Client: My nanobody covers a surface made of helices, neighbouring strand and loop residues on a stress-response A/B barrel domain-containing protein from Alphaproteobacteria.

The target sequence, possibly a single domain, is: MHRHTVLFNLKEDANETQVIERLRELAALPTVVAMVLEENIVPISDNSPYKWCLIGDFNDTDAREAYEKHETHVDIIRTTFLPNISGFIMSDINF

The starting nanobody is: QVQLQESGGGLVQAGGSLRLSCAASGISISDNVLAWYRQTPGKQRERIAIILRFDIDDYVDSVKGRFTISRDDAKNTMYLQMNSLIPEDTAVYYCNLMNFAGGRERSFWGRGTQVTVSS

Predicted starting complex, target first:
Amino acid sequence: MHRHTVLFNLKEDANETQVIERLRELAALPTVVAMVLEENIVPISDNSPYKWCLIGDFNDTDAREAYEKHETHVDIIRTTFLPNISGFIMSDINF
Amino acid sequence: QVQLQESGGGLVQAGGSLRLSCAASGISISDNVLAWYRQTPGKQRERIAIILRFDIDDYVDSVKGRFTISRDDAKNTMYLQMNSLIPEDTAVYYCNLMNFAGGRERSFWGRGTQVTVSS
Repeated sequence: MHRHTVLFNLKEDANETQVIERLRELAALPTVVAMVLEENIVPISDNSPYKWCLIGDFNDTDAREAYEKHETHVDIIRTTFLPNISGFIMSDINF
Repeated sequence: QVQLQESGGGLVQAGGSLRLSCAASGISISDNVLAWYRQTPGKQRERIAIILRFDIDDYVDSVKGRFTISRDDAKNTMYLQMNSLIPEDTAVYYCNLMNFAGGRERSFWGRGTQVTVSS
């Protein structure tokens, strides 16, 4: 099992509702076992500086790579994620 | 220790081209997020280009179609090809590497290289 985690913030001028709705479409992509996109419930601080959390589970690393290369994923990242974020961090683990 | 070193800056006439290089040492650029920033005096540093895994890239509108970010993992070096330069592109350019090993963000910066575009 592979877990791909992205914590991120949006720019102040981003349309948060539209961005989040478009990102939720990632859950329907091939190879996604489960996906959660939710607001962080921990108050923003130096130890927890990101508002949004996206977690995707995949069968293995190859499945996560296939997801990342998918044309819909590439489109959403280029048109919606990258233009609207002010920062992000990511983690990939196998378990 | 991790170091990023920019090169390829300088003085160029409007309409000209430059290729900036950023050589990394002490860390592999593979599987890391790479970006170019620029800063003009009195303004905040602006990210102008970013490249993710599998060469997923994006640009701010002011450089789209003129600048291209790329990387050569074998040489551990990223590049910014800058074409059709205009005086407004005059700035200090910084390369940036974001490493996420261990689920913890570590951001590394070069010292910057000056690009000056004359009319």

Consultant: That surface runs from a charged helical patch at Arg64 to Lys69, past Val74, Ile77, Arg78 and Leu82, to a hydrophobic strand at Phe88 to Met90. Numbering is sequential along each chain, with no antibody scheme. All structures and outcomes here are computed, and none is measured. Each round is compared with the working design, the best so far.

Client: The first round is D31N. The binder's Asp31, in CDR1, has no stable contact with the target. What happens?

Consultant: The mutation is predicted to be neutral, so the working design stays. Asn31 makes no lasting contact either, which probably explains why removing the charge matters little.

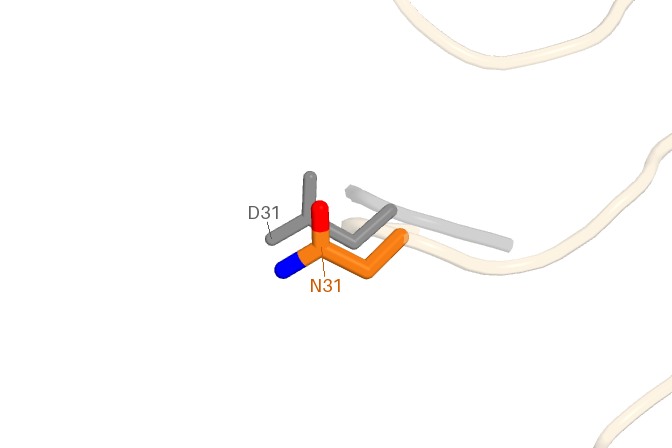
D31N, with no target residue near enough to draw; close-ups show the old side chain gray, the new one orange and target residues blue. Dashes in these pictures mark polar contacts in a single prediction; the text follows the consensus of the predictions, so the two can differ.

Client: What about E105W? Glu105, in CDR3, lies against the target's Ile89.

Consultant: That is a large predicted loss. The model cannot place the variant reliably. Tryptophan might suit a hydrophobic neighbour, but its rigid rings may not fit where a slender, flexible side chain does.

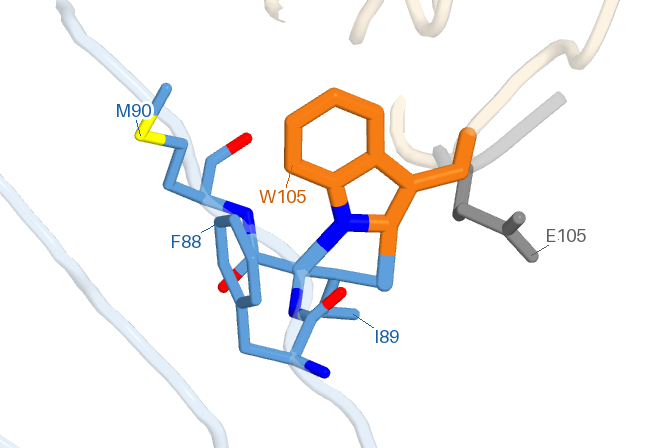
E105W beside target Phe88, Ile89 and Met90.

Client: Next come V33I, L52R and D58N together. Val33 in CDR1 touches the target's Phe88, while Leu52 and Asp58 in CDR2 touch its Leu82.

Consultant: The modelled interaction gets much weaker, and the binding position becomes uncertain. Putting arginine's charge against a leucine is a plausible cause, but the three effects cannot be separated.

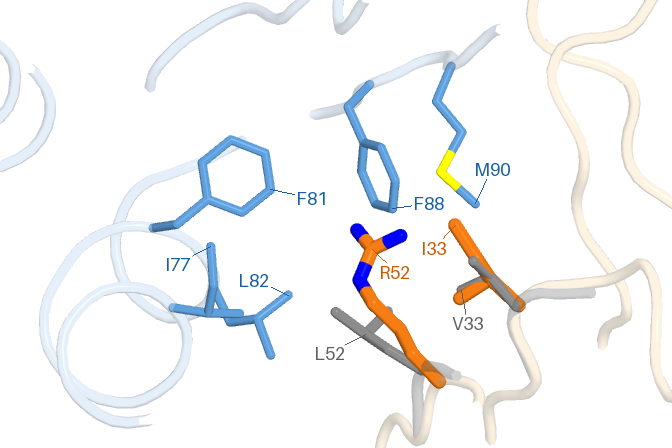
L52R and V33I laid onto the earlier design's pose, near target Ile77, Phe81, Leu82 and Phe88.

Client: And S30K, F54Y and E105K? Ser30 in CDR1 has no persistent contact, Phe54 in CDR2 rests on the target's Glu65, Glu68 and Lys69, and Glu105 meets its Ile89.

Consultant: This is expected to be a stronger binder, and it becomes the working design. Tyr54 keeps the ring's contacts and adds a hydrogen bond to the target's Arg64. Lys105 still meets Ile89, and Lys30 stays free. The new bond may help, but no mutation can be credited alone.

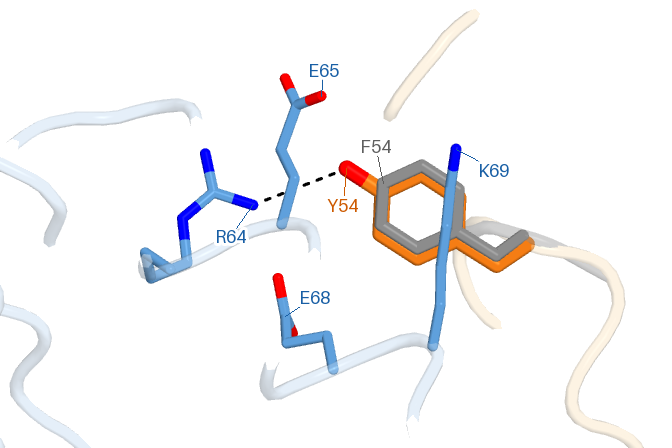
F54Y among target Arg64, Glu65, Glu68 and Lys69.

Client: How does F100D fare? Phe100, in CDR3, lies along the target's Phe88, Ile89 and Met90.

Consultant: It is predicted to be deleterious and is dropped. Asp100 forms a hydrogen bond to the backbone of target Met90 but gives up the ring's packing. One polar bond apparently cannot replace that hydrophobic cover.

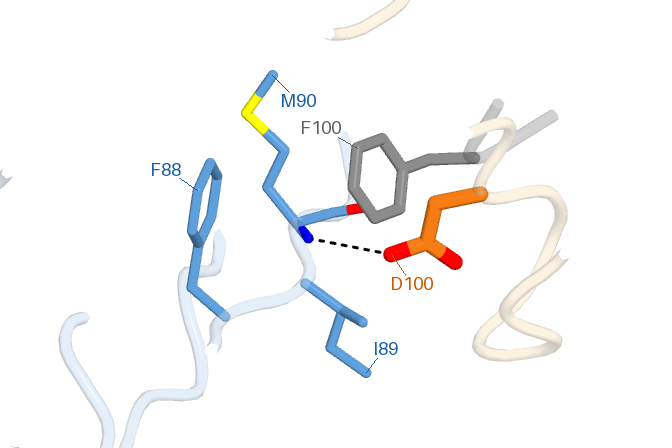
F100D beside target Phe88, Ile89 and Met90.

Client: Consider L52F, I56F and D57Y, all in CDR2. Leu52 touches the target's Leu82, Ile56 touches its Val74 and Ile77, and Asp57 forms a salt bridge with its Arg78.

Consultant: By the model, this variant is far less likely to bind, and no dependable arrangement emerges. Three aromatic rings may crowd the loop, and the salt bridge becomes impossible, though the share of each mutation is unknown.

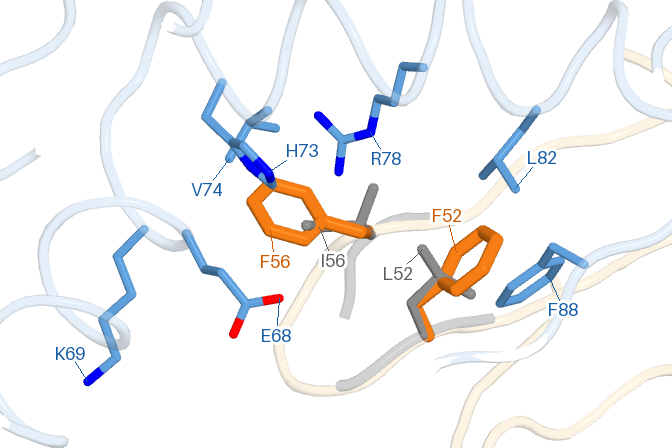
I56F and L52F laid onto the earlier design's pose, near target His73, Val74, Arg78, Leu82 and Phe88.

Client: What does V33M do by itself, where Val33 meets the target's Phe88?

Consultant: It brings a large predicted loss, leaving the nanobody without a well-defined placement. Methionine is hydrophobic too, so the likely trouble is shape: it is longer and more flexible than the compact, branched valine.

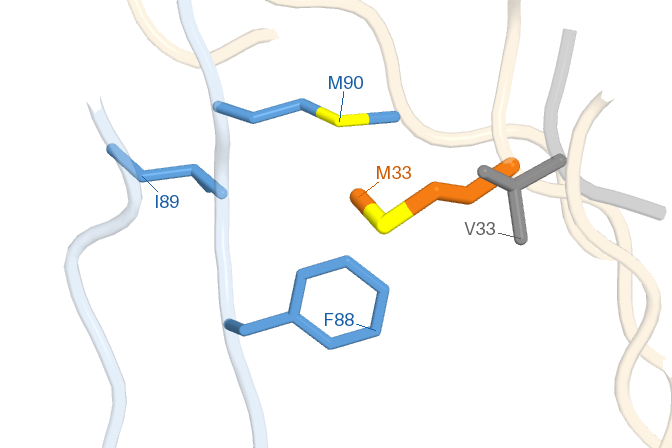
V33M near target Phe88, Ile89 and Met90.

Client: Now R53N. Arg53, in CDR2, forms salt bridges with the target's Glu68 and Asp92, while sitting near its positively charged Arg64.

Consultant: Expect a much weaker binder, one the model cannot position with confidence. Asparagine is short and uncharged, so it cannot make those bridges. They seem to outweigh any repulsion from the target's Arg64.

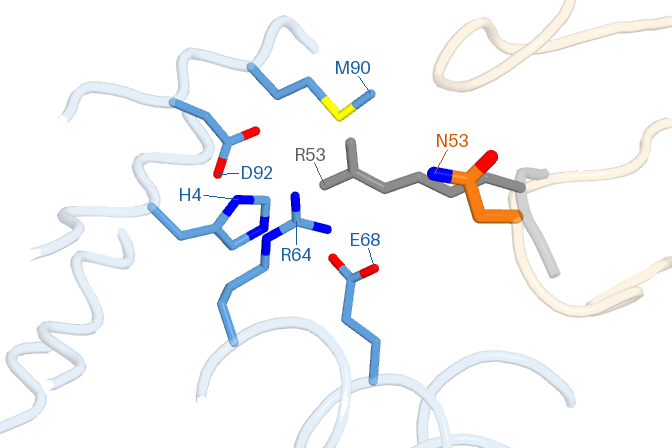
R53N near target His4, Arg64, Glu68, Met90 and Asp92.

Client: What about M98E? Met98, in CDR3, has no regular contact with the target.

Consultant: That is predicted to be beneficial, and Glu98 joins the working design. It has no regular contact either, so the contacts do not explain the result. An effect on loop shape or overall charge is only a guess.

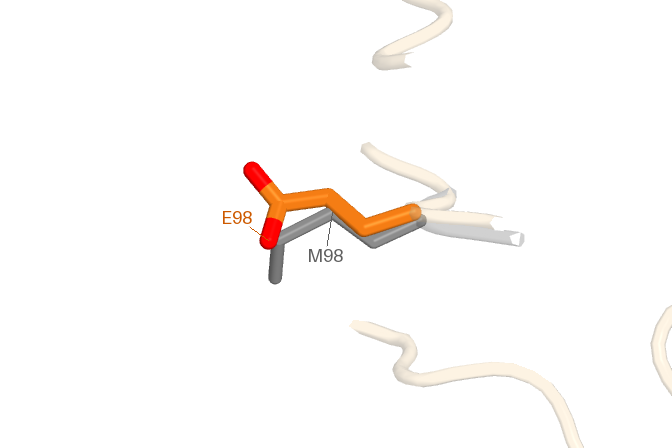
M98E, with no target residue close enough to be drawn.

Client: Then Y54P. Tyr54 hydrogen-bonds to the target's Arg64 and lies over its Glu65, Glu68 and Lys69.

Consultant: The modelled interaction weakens sharply, and the complex is poorly defined. Proline has neither the broad ring nor the hydroxyl, and its constrained backbone could also distort CDR2.

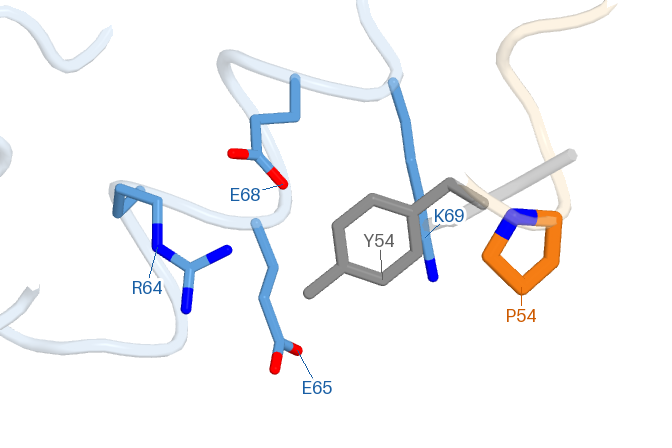
Y54P beside target Arg64, Glu65, Glu68 and Lys69.

Client: How about I50Y? The binder's Ile50, in CDR2, sits against the target's Leu82.

Consultant: The predicted loss is large, with no trustworthy placement. Isoleucine offers leucine a matching aliphatic surface, and the bulkier tyrosine may not fit the same space.

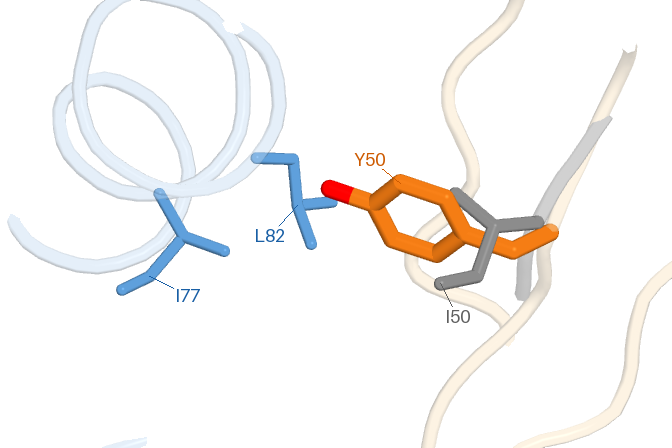
I50Y laid onto the earlier design's pose, near target Ile77 and Leu82.

Client: And I50A, at that same contact between binder Ile50 and target Leu82?

Consultant: This too is predicted to be strongly deleterious, and the model settles on no clear complex. Alanine probably leaves a gap. With both a larger and a smaller residue faring badly, the position seems to need a close fit.

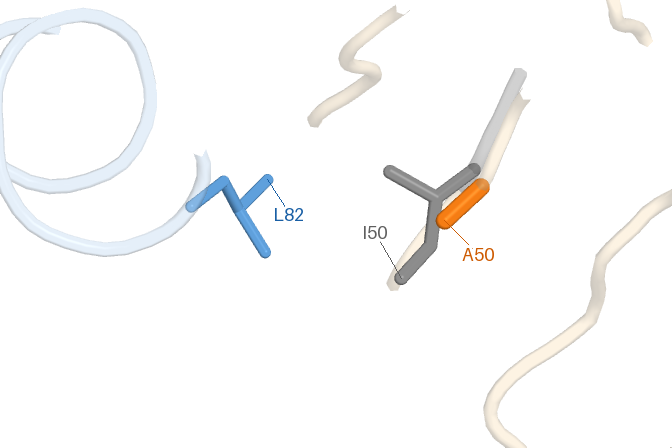
I50A beside target Leu82.

Client: Take V33M, R53I and D57N together. Val33 touches the target's Phe88. Arg53 pairs with its Glu68 and Asp92 and touches Met90. Asp57 holds its Arg78 through a salt bridge and a backbone hydrogen bond.

Consultant: The variant is much less likely to bind, by the model, and its placement is unresolved. V33M already gives a large predicted loss alone, and the other mutations remove the charges behind the salt bridges. This round cannot show what Asp57 is worth by itself.

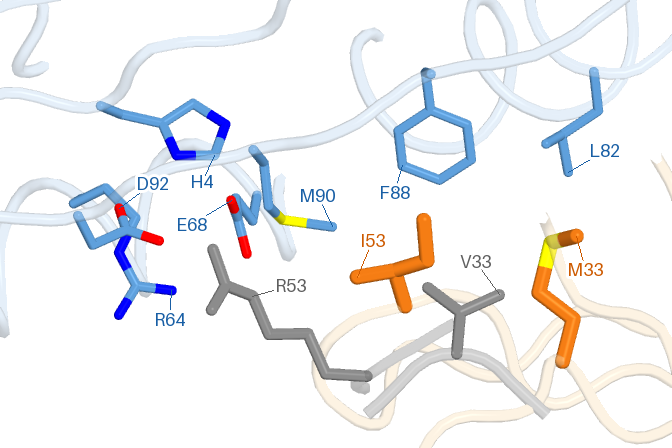
R53I and V33M near target Arg64, Glu68, Phe88, Met90 and Asp92.

Client: What of R53T alone? Arg53 has those bridges to target Glu68 and Asp92, plus the contact with Met90.

Consultant: The modelled interaction gets far weaker, again without a reliable binding position. Threonine, like asparagine, is polar but lacks arginine's reach and charge, which suggests that polarity alone is not enough here.

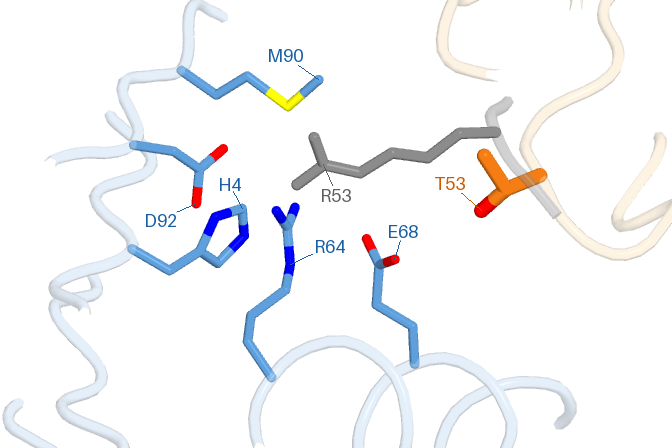
R53T near target His4, Arg64, Glu68, Met90 and Asp92.

Client: Next is D58Y. Asp58 rests against the target's Leu82.

Consultant: This is a predicted gain, and Tyr58 is carried into the working design. It keeps the contact with target Leu82 and extends to Pro83. A flat aromatic ring plausibly suits those nonpolar residues better than a small charged group does.

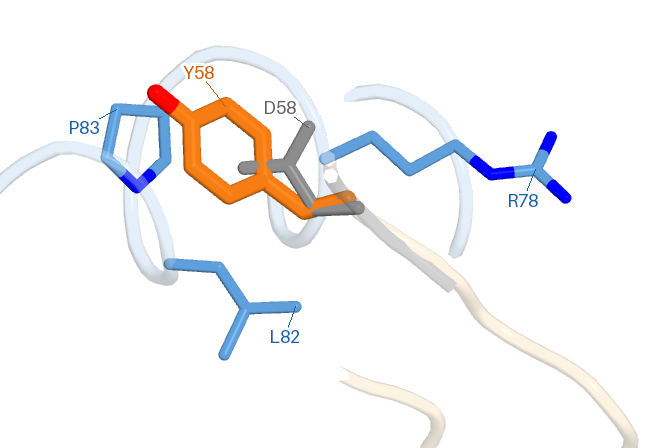
D58Y beside target Arg78, Leu82 and Pro83.

Client: And I56K? Ile56 nestles against the target's Val74 and Ile77.

Consultant: That is expected to be a far weaker binder, with no convincing placement. The likely cost is trading a branched hydrocarbon for a charge on a hydrophobic patch, with the target's positive Arg78 nearby.

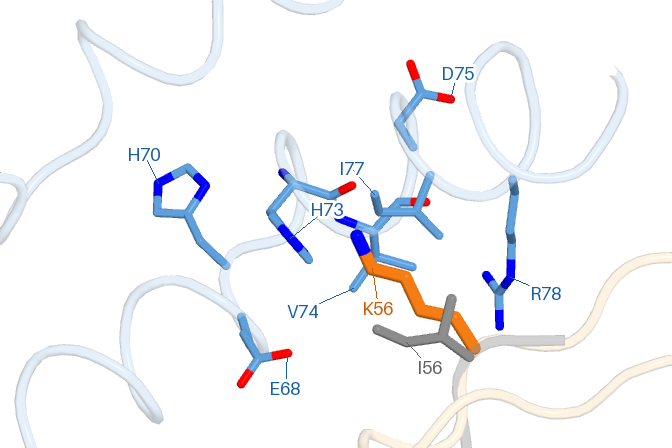
I56K laid onto the earlier design's pose, near target His73, Val74, Asp75, Ile77 and Arg78.

Client: What happens with Y54D? Tyr54 covers target Glu65, Glu68 and Lys69 and bonds to Arg64.

Consultant: The model predicts a large loss. Asp54 touches only the target's Glu68, bringing two negative charges together, and the bond to Arg64 is gone. Repulsion and the missing ring probably both contribute.

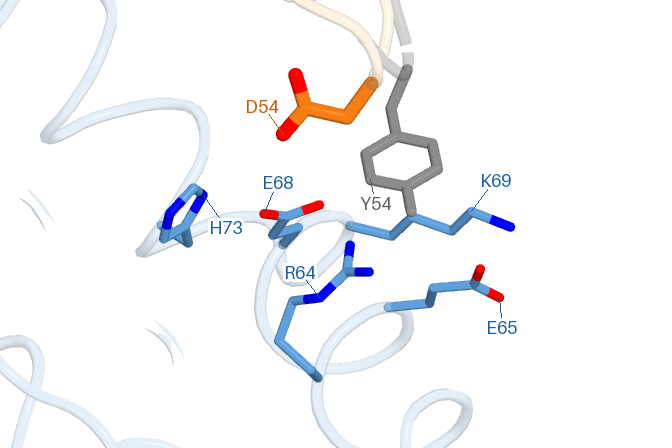
Y54D among target Arg64, Glu65, Glu68, Lys69 and His73.

Client: Now R53Y, Y54K and Y58I together. Arg53 bridges to the target's Glu68 and Asp92, Tyr54 lies on its helix from Arg64 to Lys69, and Tyr58 covers its Leu82 and Pro83.

Consultant: The combination is predicted to be highly deleterious, and the model finds no firm way to seat it. Losing Arg53 could be enough, judging by the single mutations there, but both original tyrosines go too, so the cause stays open.

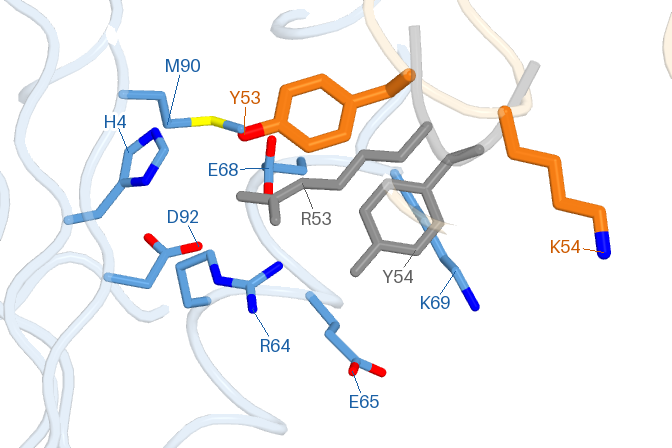
R53Y and Y54K laid onto the earlier design's pose, near target Arg64, Glu65, Glu68, Lys69 and Asp92.

Client: And Y58I on its own, where Tyr58 meets target Leu82 and Pro83?

Consultant: The modelled interaction becomes much weaker. Ile58 still touches both residues and also the target's Arg78, but the binder's framework Arg47 loses its hydrogen bond to the backbone of Leu82. The branched side chain may shift how the nanobody sits. Hydrophobicity alone seems insufficient, since even aspartate is tolerated here.

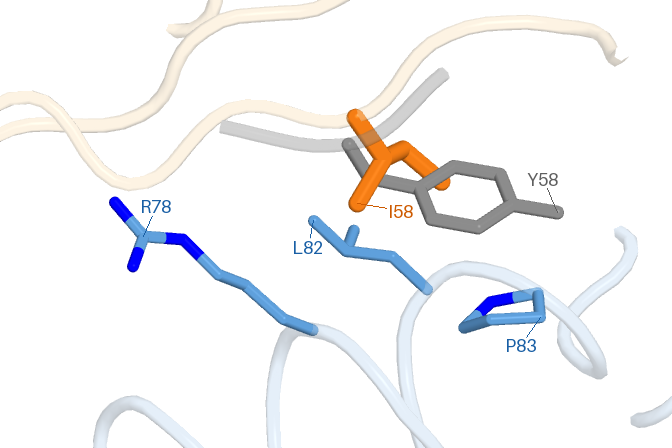
Y58I beside target Arg78, Leu82 and Pro83.

Client: Which design comes out best overall?

Consultant: The one carrying S30K, F54Y, D58Y, M98E and E105K. It is expected to be a much stronger binder than the start, and its interface is predicted with confidence.

Its sequence is: QVQLQESGGGLVQAGGSLRLSCAASGISIKDNVLAWYRQTPGKQRERIAIILRYDIDYYVDSVKGRFTISRDDAKNTMYLQMNSLIPEDTAVYYCNLENFAGGRKRSFWGRGTQVTVSS

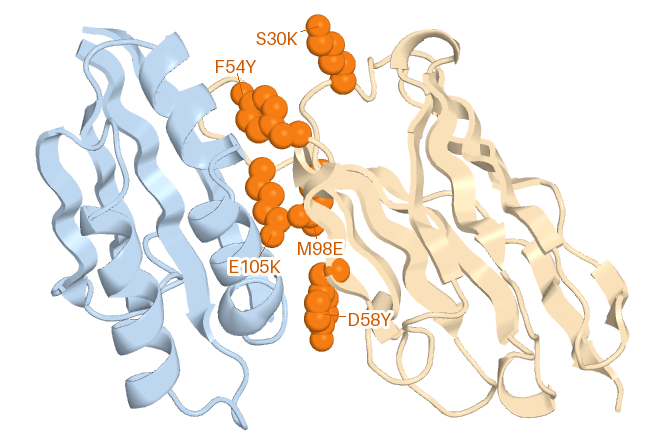
The whole final complex, with the target pale blue, the binder pale orange and side chains that differ from the start as orange spheres.

Client: So what does this target want from a binder?

Consultant: The predictions favor a CDR2 that matches both charge and shape. At the charged patch, that means a long, positive Arg53 reaching the target's Glu68 and Asp92, and an aromatic ring at binder position 54, where tyrosine also bonds to Arg64. Asp57 pairs with the target's Arg78, though it is never changed alone.

On the hydrophobic surfaces, they favor well-fitted aliphatic residues: binder Val33 against Phe88, Ile56 against Val74 and Ile77, and Ile50 against Leu82. Binder Leu52 also meets Leu82, but is only changed in combinations. Tyr58 suits the target's Leu82 and Pro83, with framework Arg47 bonding to the backbone there. Along the target's strand, the binder's Phe100 supplies aromatic cover, and its slender Lys105 touches Ile89 and bonds to the backbone of Phe88. Glu98 is favored for reasons the contacts leave unclear.

In the binder, the predictions argue against short neutral residues at 53, proline or aspartate at 54, lysine at 56, aspartate at 100 and isoleucine at 58. They also discourage a longer side chain at 33, a bulky ring at 105, and a much larger or smaller residue at 50.